# Substitutions in a nanobody designed against an Activator of Hsp90 ATPase homologue 1/2-like C-terminal domain-containing protein

Target sequence: MPVTNVTHDIDTRTIVINAEFEAPIQRIWQIYADPRQLEKVWGPPSCPATFVDHNFKPGGRANYYMTGPDGERYAGWWEIIAIYEPNSLEFIDGFSDDKLNPVDNMPTSRNVYTFVEKDGRTLATYVSTFETAEALQQVLDMGVIEGASSAINQIDELVRS

Starting nanobody, numbered sequentially rather than by an antibody scheme: QVQLVESGGGLVQAGGSLRLSCAASGAAFVVYEMTWFRQAPGKEREFVAAVRVFSSSTTYLPSVKGRFTISRDNAKNTVYLQMSSLKPEDTAVYYCGGLFRVPSSGGGPQEYWGQGTQVTVSS

Folding the sequences together gives this model.
């Protein structure tokens, strides 16, 4: 499985996931740079994601929703902070209402994804930072590590096809 | 953990009223839907009422429609079930449930339920 290590730190409010992919860095970069590929890995299989906006540049925004089995939509947004292709992406992930408008006073996460190529493989580090120590503890208790690891592990199947 | 805490149950005479409340404590998640279920002895759990947070739409079990009102305090992640014109067949343990999500990749909606509060309607 691509995910090789997971750690967290309450004092810095962070989760760190390390992964290794049997693919060159540009192939992994395209997972995030192409919204049609990002959709295949961002949501869980039971709630596929759809990215309706994906302005992949500093200051750009993404708008997405996950669709449940009954057709209900669960919307979110990215605010892209930094892009250094093909090595890093920084963004904030947050919640939107049923009309894809960001909702005030909802929790967010700040995410830094970094990639390094070594011997035809890609080494990835996924760092998520939460607003408070309490928020980190709650997302840990709600299985955020399992969910995020599962999403990252879907990349392996995508890059082999 | 998402903890859902119900309160407001008790013993009431037929025709009377009760207000149940359910609070979801925490700051790391969004709530999409809050739901009340009930379970009488020897019976399966039965949907009672739900409210969708963003649309404010509500759904009711037909036998309680017009007698029960579900509502929500947007500021507190708290849902209420106002029950009136109570009947002995409304006797059950009432459970609060919610549909929650965290801000993360792979973070689809998840359901959590409380431990329940007893409602007993005497004839």

All structures and outcomes here came from computational prediction, not measurement, and real binding may differ.

## Phe29→Met and Gly106→Ala

With Phe29→Met and Gly106→Ala, predicted binding was greatly reduced, and the starting design remained the incumbent, the best so far. Its Phe29, in CDR1, lay against target Gln138 and Met142, while Gly106, in CDR3, made a backbone hydrogen bond with target Trp42. The mutant could not be placed reliably, so either the lost ring or the restricted backbone might have been responsible.

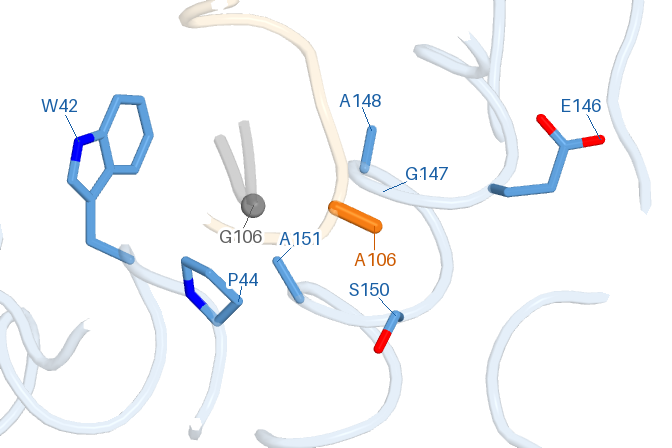
Gly106→Ala on the incumbent's pose near target Trp42 and Pro44, with the old residue gray, the new orange and the target blue. Dashes in these pictures mark polar contacts in a single prediction; only those that persist from model to model count as bonds in the text.

## Ala27→Ile, Ser105→Gly and Gly108→Asn

The mutant carrying Ala27→Ile, Ser105→Gly and Gly108→Asn ranked far lower and had no dependable pose. In the incumbent, the backbone of CDR1's Ala27 hydrogen-bonded to target Gln138. In CDR3, Ser105 rested on target Trp42, and Gly108 grazed target Pro44 and Met66. Moving a glycine within the loop may have changed its preferred shape.

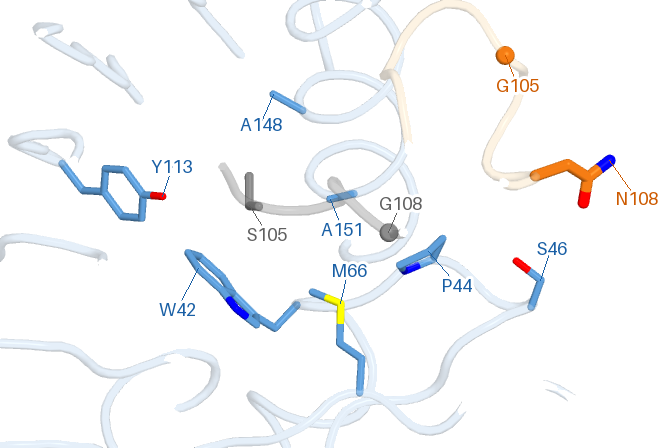
Ser105→Gly and Gly108→Asn on the incumbent's pose, near target Trp42, Pro44 and Met66.

## Arg101→Tyr and Ser104→Arg

Predicted affinity after Arg101→Tyr and Ser104→Arg fell sharply. CDR3's Arg101 had leaned on target Phe95 and hydrogen-bonded to the backbone of target Ala75. Ser104 had only brushed target Trp42, Asp93, Val144 and Ala148, but light contact need not mean room for an arginine. No trustworthy pose emerged to test that idea.

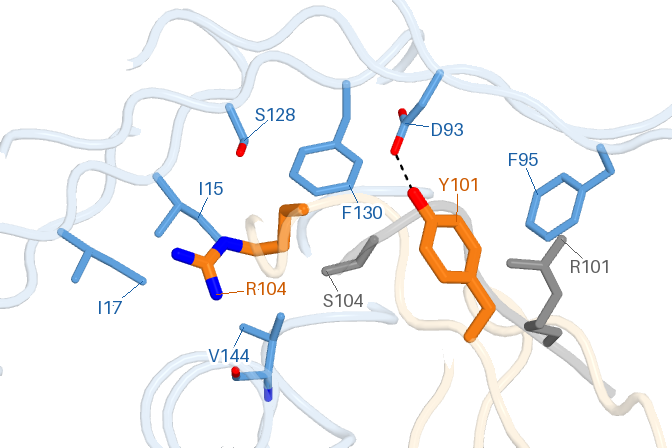
Arg101→Tyr and Ser104→Arg with target Asp93, Phe95 and Phe130.

## Val102→Gly, Pro103→Leu and Ser104→Gly

Together, Val102→Gly, Pro103→Leu and Ser104→Gly had a strongly negative predicted effect, leaving the pose uncertain. The binder's Val102 had covered target Val139, Met142 and Val144. Its Pro103 had sat against target Phe95 and Pro107 through Ser109, with a backbone hydrogen bond to Ser109. Removing a proline while adding glycines on both sides may have left CDR3 too flexible.

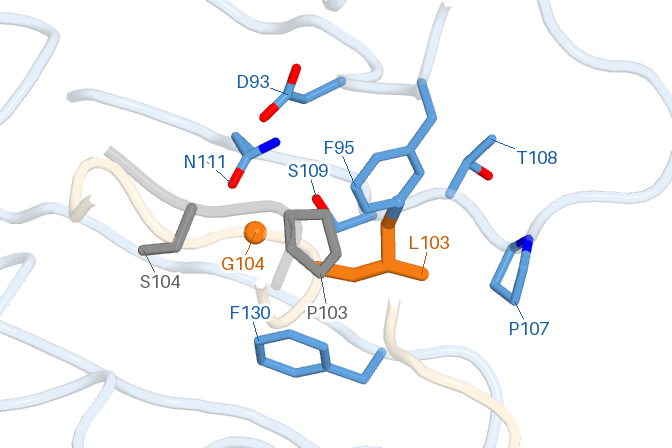
Pro103→Leu and Ser104→Gly with target Asp93, Phe95 and Ser109.

## Gly26→His and Ser105→Pro

The Gly26→His and Ser105→Pro mutant ranked lower. In CDR1, His26 packed against and hydrogen-bonded to target Gln138, which the glycine had hardly reached, but neighboring Ala27 lost its own bond to that residue. Pro105 only skimmed target Trp42, where the serine had packed. The new contacts apparently did not make up for the old ones.

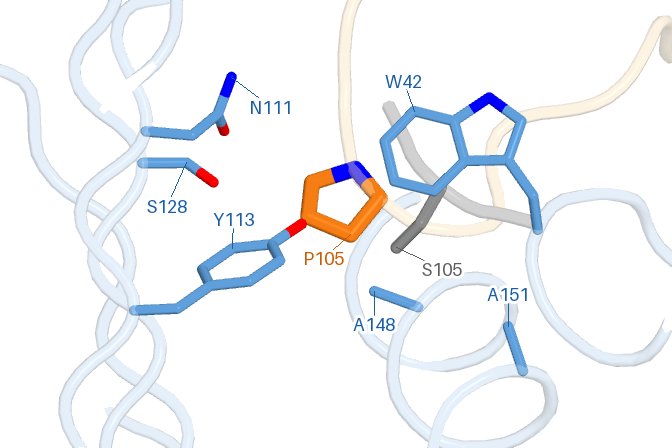
Ser105→Pro with target Trp42, Asn111 and Tyr113.

## Ser105→Gly and Tyr112→Ser

Pairing Ser105→Gly with Tyr112→Ser reduced predicted binding severely, and no reliable complex was obtained. Both substitutions stripped CDR3 of side-chain atoms that had met the target: Ser105 at target Trp42, and the Tyr112 ring at target Met142. Either loss could have mattered.

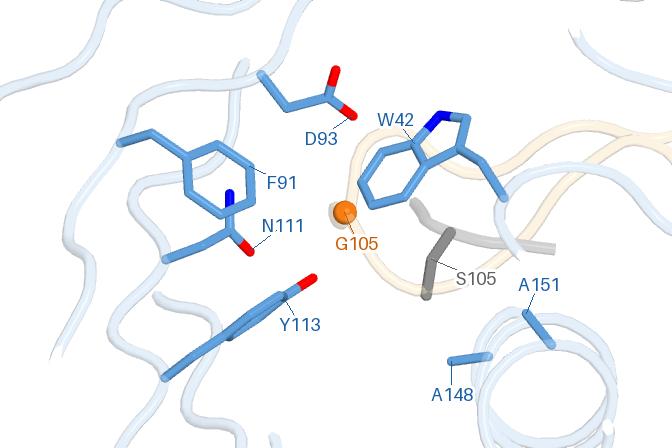
Ser105→Gly with target Trp42, Asp93 and Tyr113.

## Ala28→Phe and Pro103→Met

For Ala28→Phe with Pro103→Met, the predicted effect was markedly negative. CDR1's Ala28 had nestled against target Ala135 and Gln138, its backbone bonded to the latter, so a phenyl ring may have crowded that helix. Methionine also replaced the rigid proline beside target Phe95 with a flexible chain. The pose was too uncertain to separate these explanations.

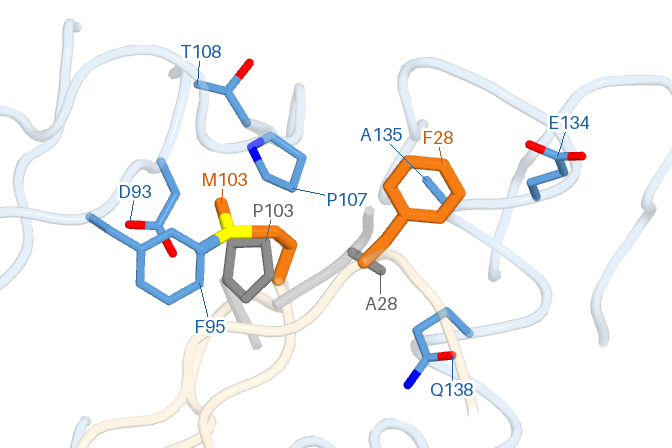
Ala28→Phe and Pro103→Met with target Ala135, Gln138 and Phe95.

## Tyr32→Met and Pro103→Ile

Tyr32→Met combined with Pro103→Ile ranked much lower, without a credible pose. CDR1's Tyr32 had packed against target Tyr74, an aromatic pairing that methionine could not reproduce. Isoleucine kept CDR3 position 103 hydrophobic but gave up the proline ring. This mutant alone could not show which substitution was costly.

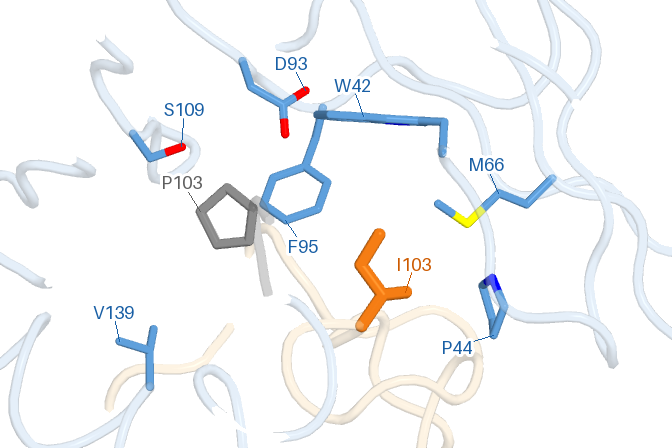
Pro103→Ile on the incumbent's pose, near target Asp93, Phe95 and Ser109.

## Phe54→Asn, Val102→Leu and Pro109→Asp

When Phe54→Asn, Val102→Leu and Pro109→Asp were introduced, predicted affinity fell. CDR2's Phe54 had packed on target Asp97, Val103 and Met106, a patch the smaller, polar asparagine hardly touched. In CDR3, Leu102 kept target Val139 and Met142 but lost Val144, while Asp109 gained a hydrogen bond to target Tyr74 and gave up the proline's contact with target Cys47.

The binder also shifted. Its Ala28 and Phe29 found new contacts, but Ala27 lost its bond to target Gln138 and framework Val2 left target Met142. The lost packing may have outweighed the gains.

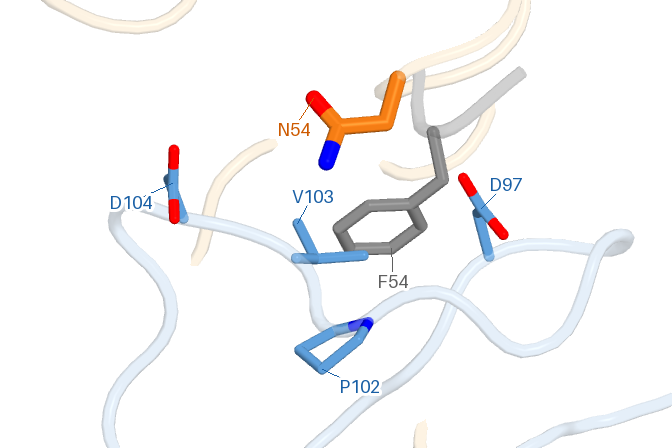
Phe54→Asn near target Asp97 and Val103, with the incumbent laid onto the mutant's pose.

## Phe100→Val, Val102→Ala and Pro103→Ile

With Phe100→Val, Val102→Ala and Pro103→Ile, predicted binding was improved, and this mutant became the incumbent. Ile103 kept the proline's packing partners and extended to target Asp93, Gly94 and Phe130, although the backbone bond to target Ser109 disappeared. Ala102 retained only target Met142, which Val100, like the phenylalanine before it, merely grazed.

Elsewhere, the binder's Ala27 gained packing on target Glu134 and Ala135, and its Gln1 gained a backbone bond to target Gln138. Its Ala28, Phe54 and Pro109 lost packing on target Gln138, Met106 and Cys47, respectively.

The branched isoleucine plausibly filled the surface around target Phe95 better. Yet it had fared poorly alongside Tyr32→Met, so it may have needed Tyr32 or its newly smaller neighbors.

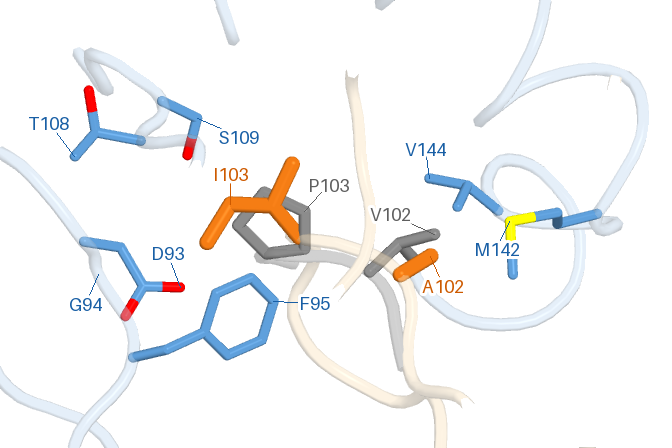
Val102→Ala and Pro103→Ile with target Phe95, Phe130 and Met142.

## Val30→Thr, Arg52→Lys and Ser105→Pro

Against the new incumbent, Val30→Thr, Arg52→Lys and Ser105→Pro ranked far lower and gave no convincing pose. Threonine put a hydroxyl where CDR1's Val30 had met the nonpolar target Phe95 and Met106. Lysine kept the charge of CDR2's Arg52 but not the guanidinium group that had formed a salt bridge with target Glu72. Proline again displaced the serine at target Trp42.

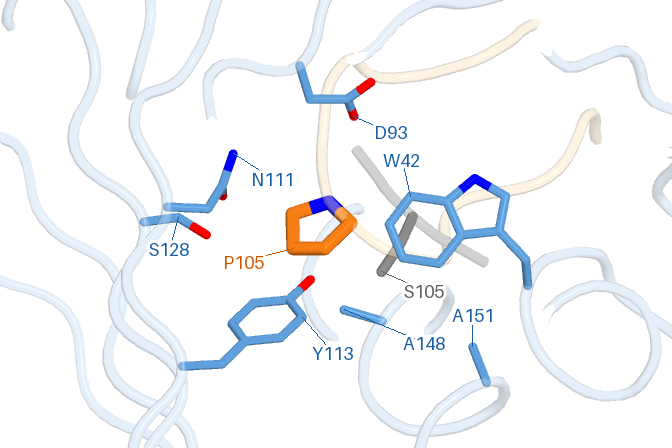
Ser105→Pro with target Trp42, Tyr113 and Ala148.

## Val30→Thr, Leu99→Arg and Glu111→Asp

The predicted effect of Val30→Thr, Leu99→Arg and Glu111→Asp was strongly negative, with the pose unresolved. In CDR3, Leu99 had lain against target Tyr74, whereas Glu111 had no steady partner on the target. The recurrence of Val30→Thr cast suspicion on polarity beside target Phe95 and Met106, without isolating it.

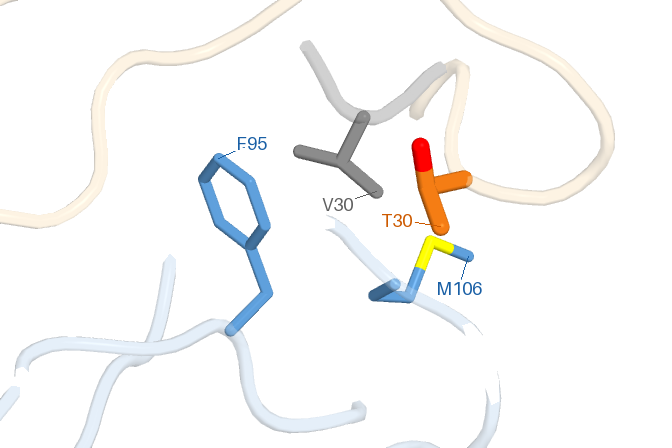
Val30→Thr on the incumbent's pose, beside target Phe95 and Met106.

## Leu99→Arg and Ser104→Gly

After Leu99→Arg and Ser104→Gly, predicted affinity rose, and both were carried forward in a new incumbent. Arg99 exchanged the leucine's packing on target Tyr74 for a salt bridge with target Asp70. Gly104 exchanged the packing that serine by then made on target Val144 for a backbone hydrogen bond to target Asp93, perhaps because the loop could approach more closely.

The binder's Arg101 now packed on target Tyr74, and its Gln110 on target Met142. Its Ile103 lost target Pro107 and Ser109, and its Arg52 lost packing on target Glu72 while keeping the salt bridge. Both substitutions had appeared in much lower-ranked mutants, so their value probably depended on the accompanying residues.

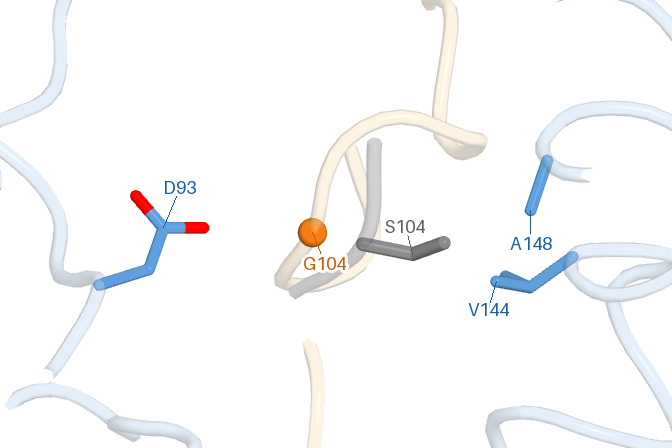
Ser104→Gly with target Asp93, Val144 and Ala148.

## Val30→Asn and Ser105→Arg

Val30→Asn with Ser105→Arg left predicted binding far below the incumbent's, and the placement was doubtful. Asparagine brought another polar group to the position facing target Phe95 and Met106. Arginine put a long, charged chain where a small serine had fitted against target Trp42. Either could have been a mismatch.

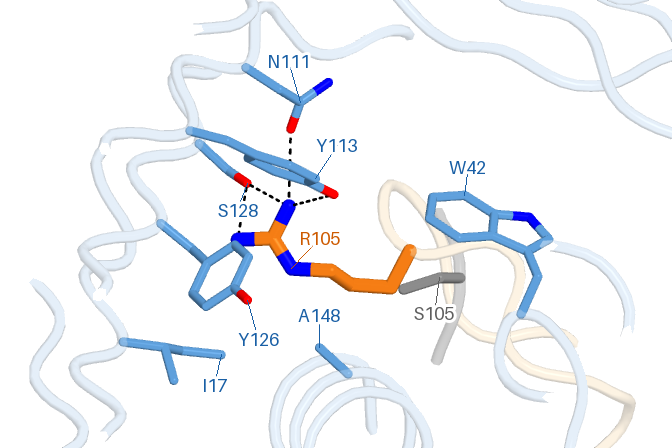
Ser105→Arg with target Trp42, Tyr113 and Tyr126.

## Ala28→Phe, Tyr32→Val and Pro109→Ile

A mutant with Ala28→Phe, Tyr32→Val and Pro109→Ile ranked much lower. Phenylalanine again added bulk beside target Ala135, and the other substitutions replaced binder rings that had packed on target Tyr74. Crowding and lost packing were both plausible, but no firm pose was available to confirm either.

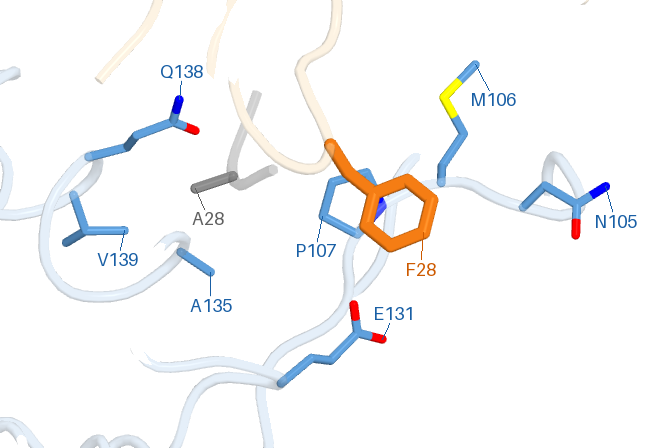
Ala28→Phe on the incumbent's pose, near target Ala135, Gln138 and Val139.

## Ile103→Arg, Gly104→Tyr and Ser105→Tyr

With Ile103→Arg, Gly104→Tyr and Ser105→Tyr, predicted affinity fell steeply and the binder had no well-defined position. Arginine introduced charge where isoleucine had met target Phe95 and Phe130. The tyrosines replaced small residues lying against target Asp93 and Trp42, and may simply have been too large.

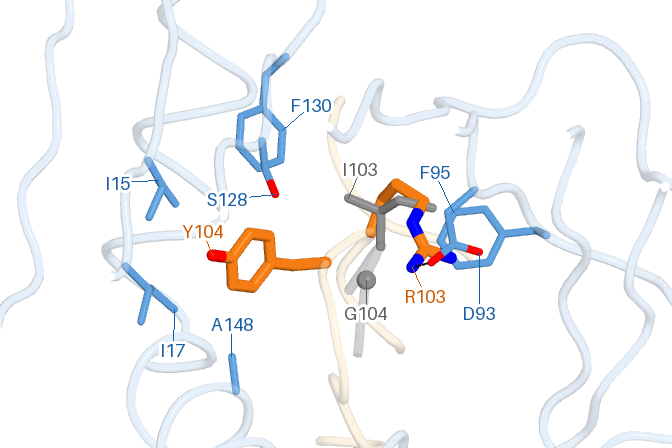
Ile103→Arg and Gly104→Tyr with target Asp93, Phe95 and Phe130.

## The resulting design and what the target favored

The best design carried Leu99→Arg, Phe100→Val, Val102→Ala, Pro103→Ile and Ser104→Gly, all in CDR3. It ranked far higher than the start, with moderate confidence in its predicted interface.

Final sequence: QVQLVESGGGLVQAGGSLRLSCAASGAAFVVYEMTWFRQAPGKEREFVAAVRVFSSSTTYLPSVKGRFTISRDNAKNTVYLQMSSLKPEDTAVYYCGGRVRAIGSGGGPQEYWGQGTQVTVSS

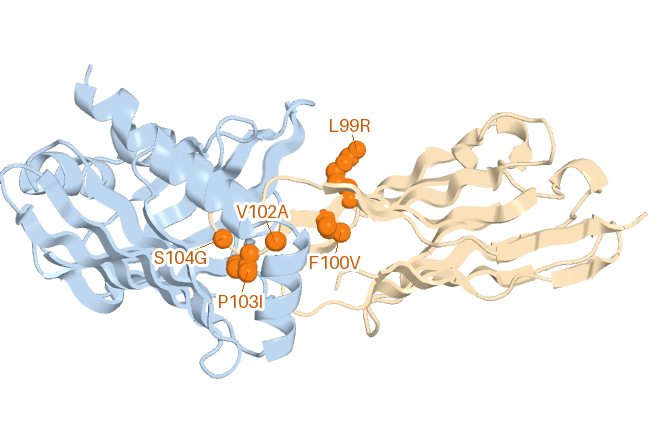
The final complex, with the target pale blue, the binder pale orange and the side chains changed from the start as orange spheres.

No substitution was tested alone, so these preferences were inferred from combinations. The predictions favored a branched hydrophobic residue at binder position 103, against target Phe95 and Phe130, with small residues around it: Ala102 at target Met142, Gly104 at target Asp93 and Ser105 at target Trp42. They also favored arginines at binder positions 52 and 99, paired with target Glu72 and Asp70.

The higher-ranked designs kept the binder's Tyr32, Arg101 and Pro109 around target Tyr74, its nonpolar Val30 at target Phe95 and Met106, and its aromatic Phe54 at target Val103. Along the target helix, they kept small Ala27 and Ala28, whose backbones bonded to target Gln138, and Phe29 against target Met142.

The predictions disfavored combinations that put bulk at binder positions 28 or 104, polarity at 30, or anything other than serine at 105, as well as those that removed the aromatic rings at 29, 32, 54 or 112.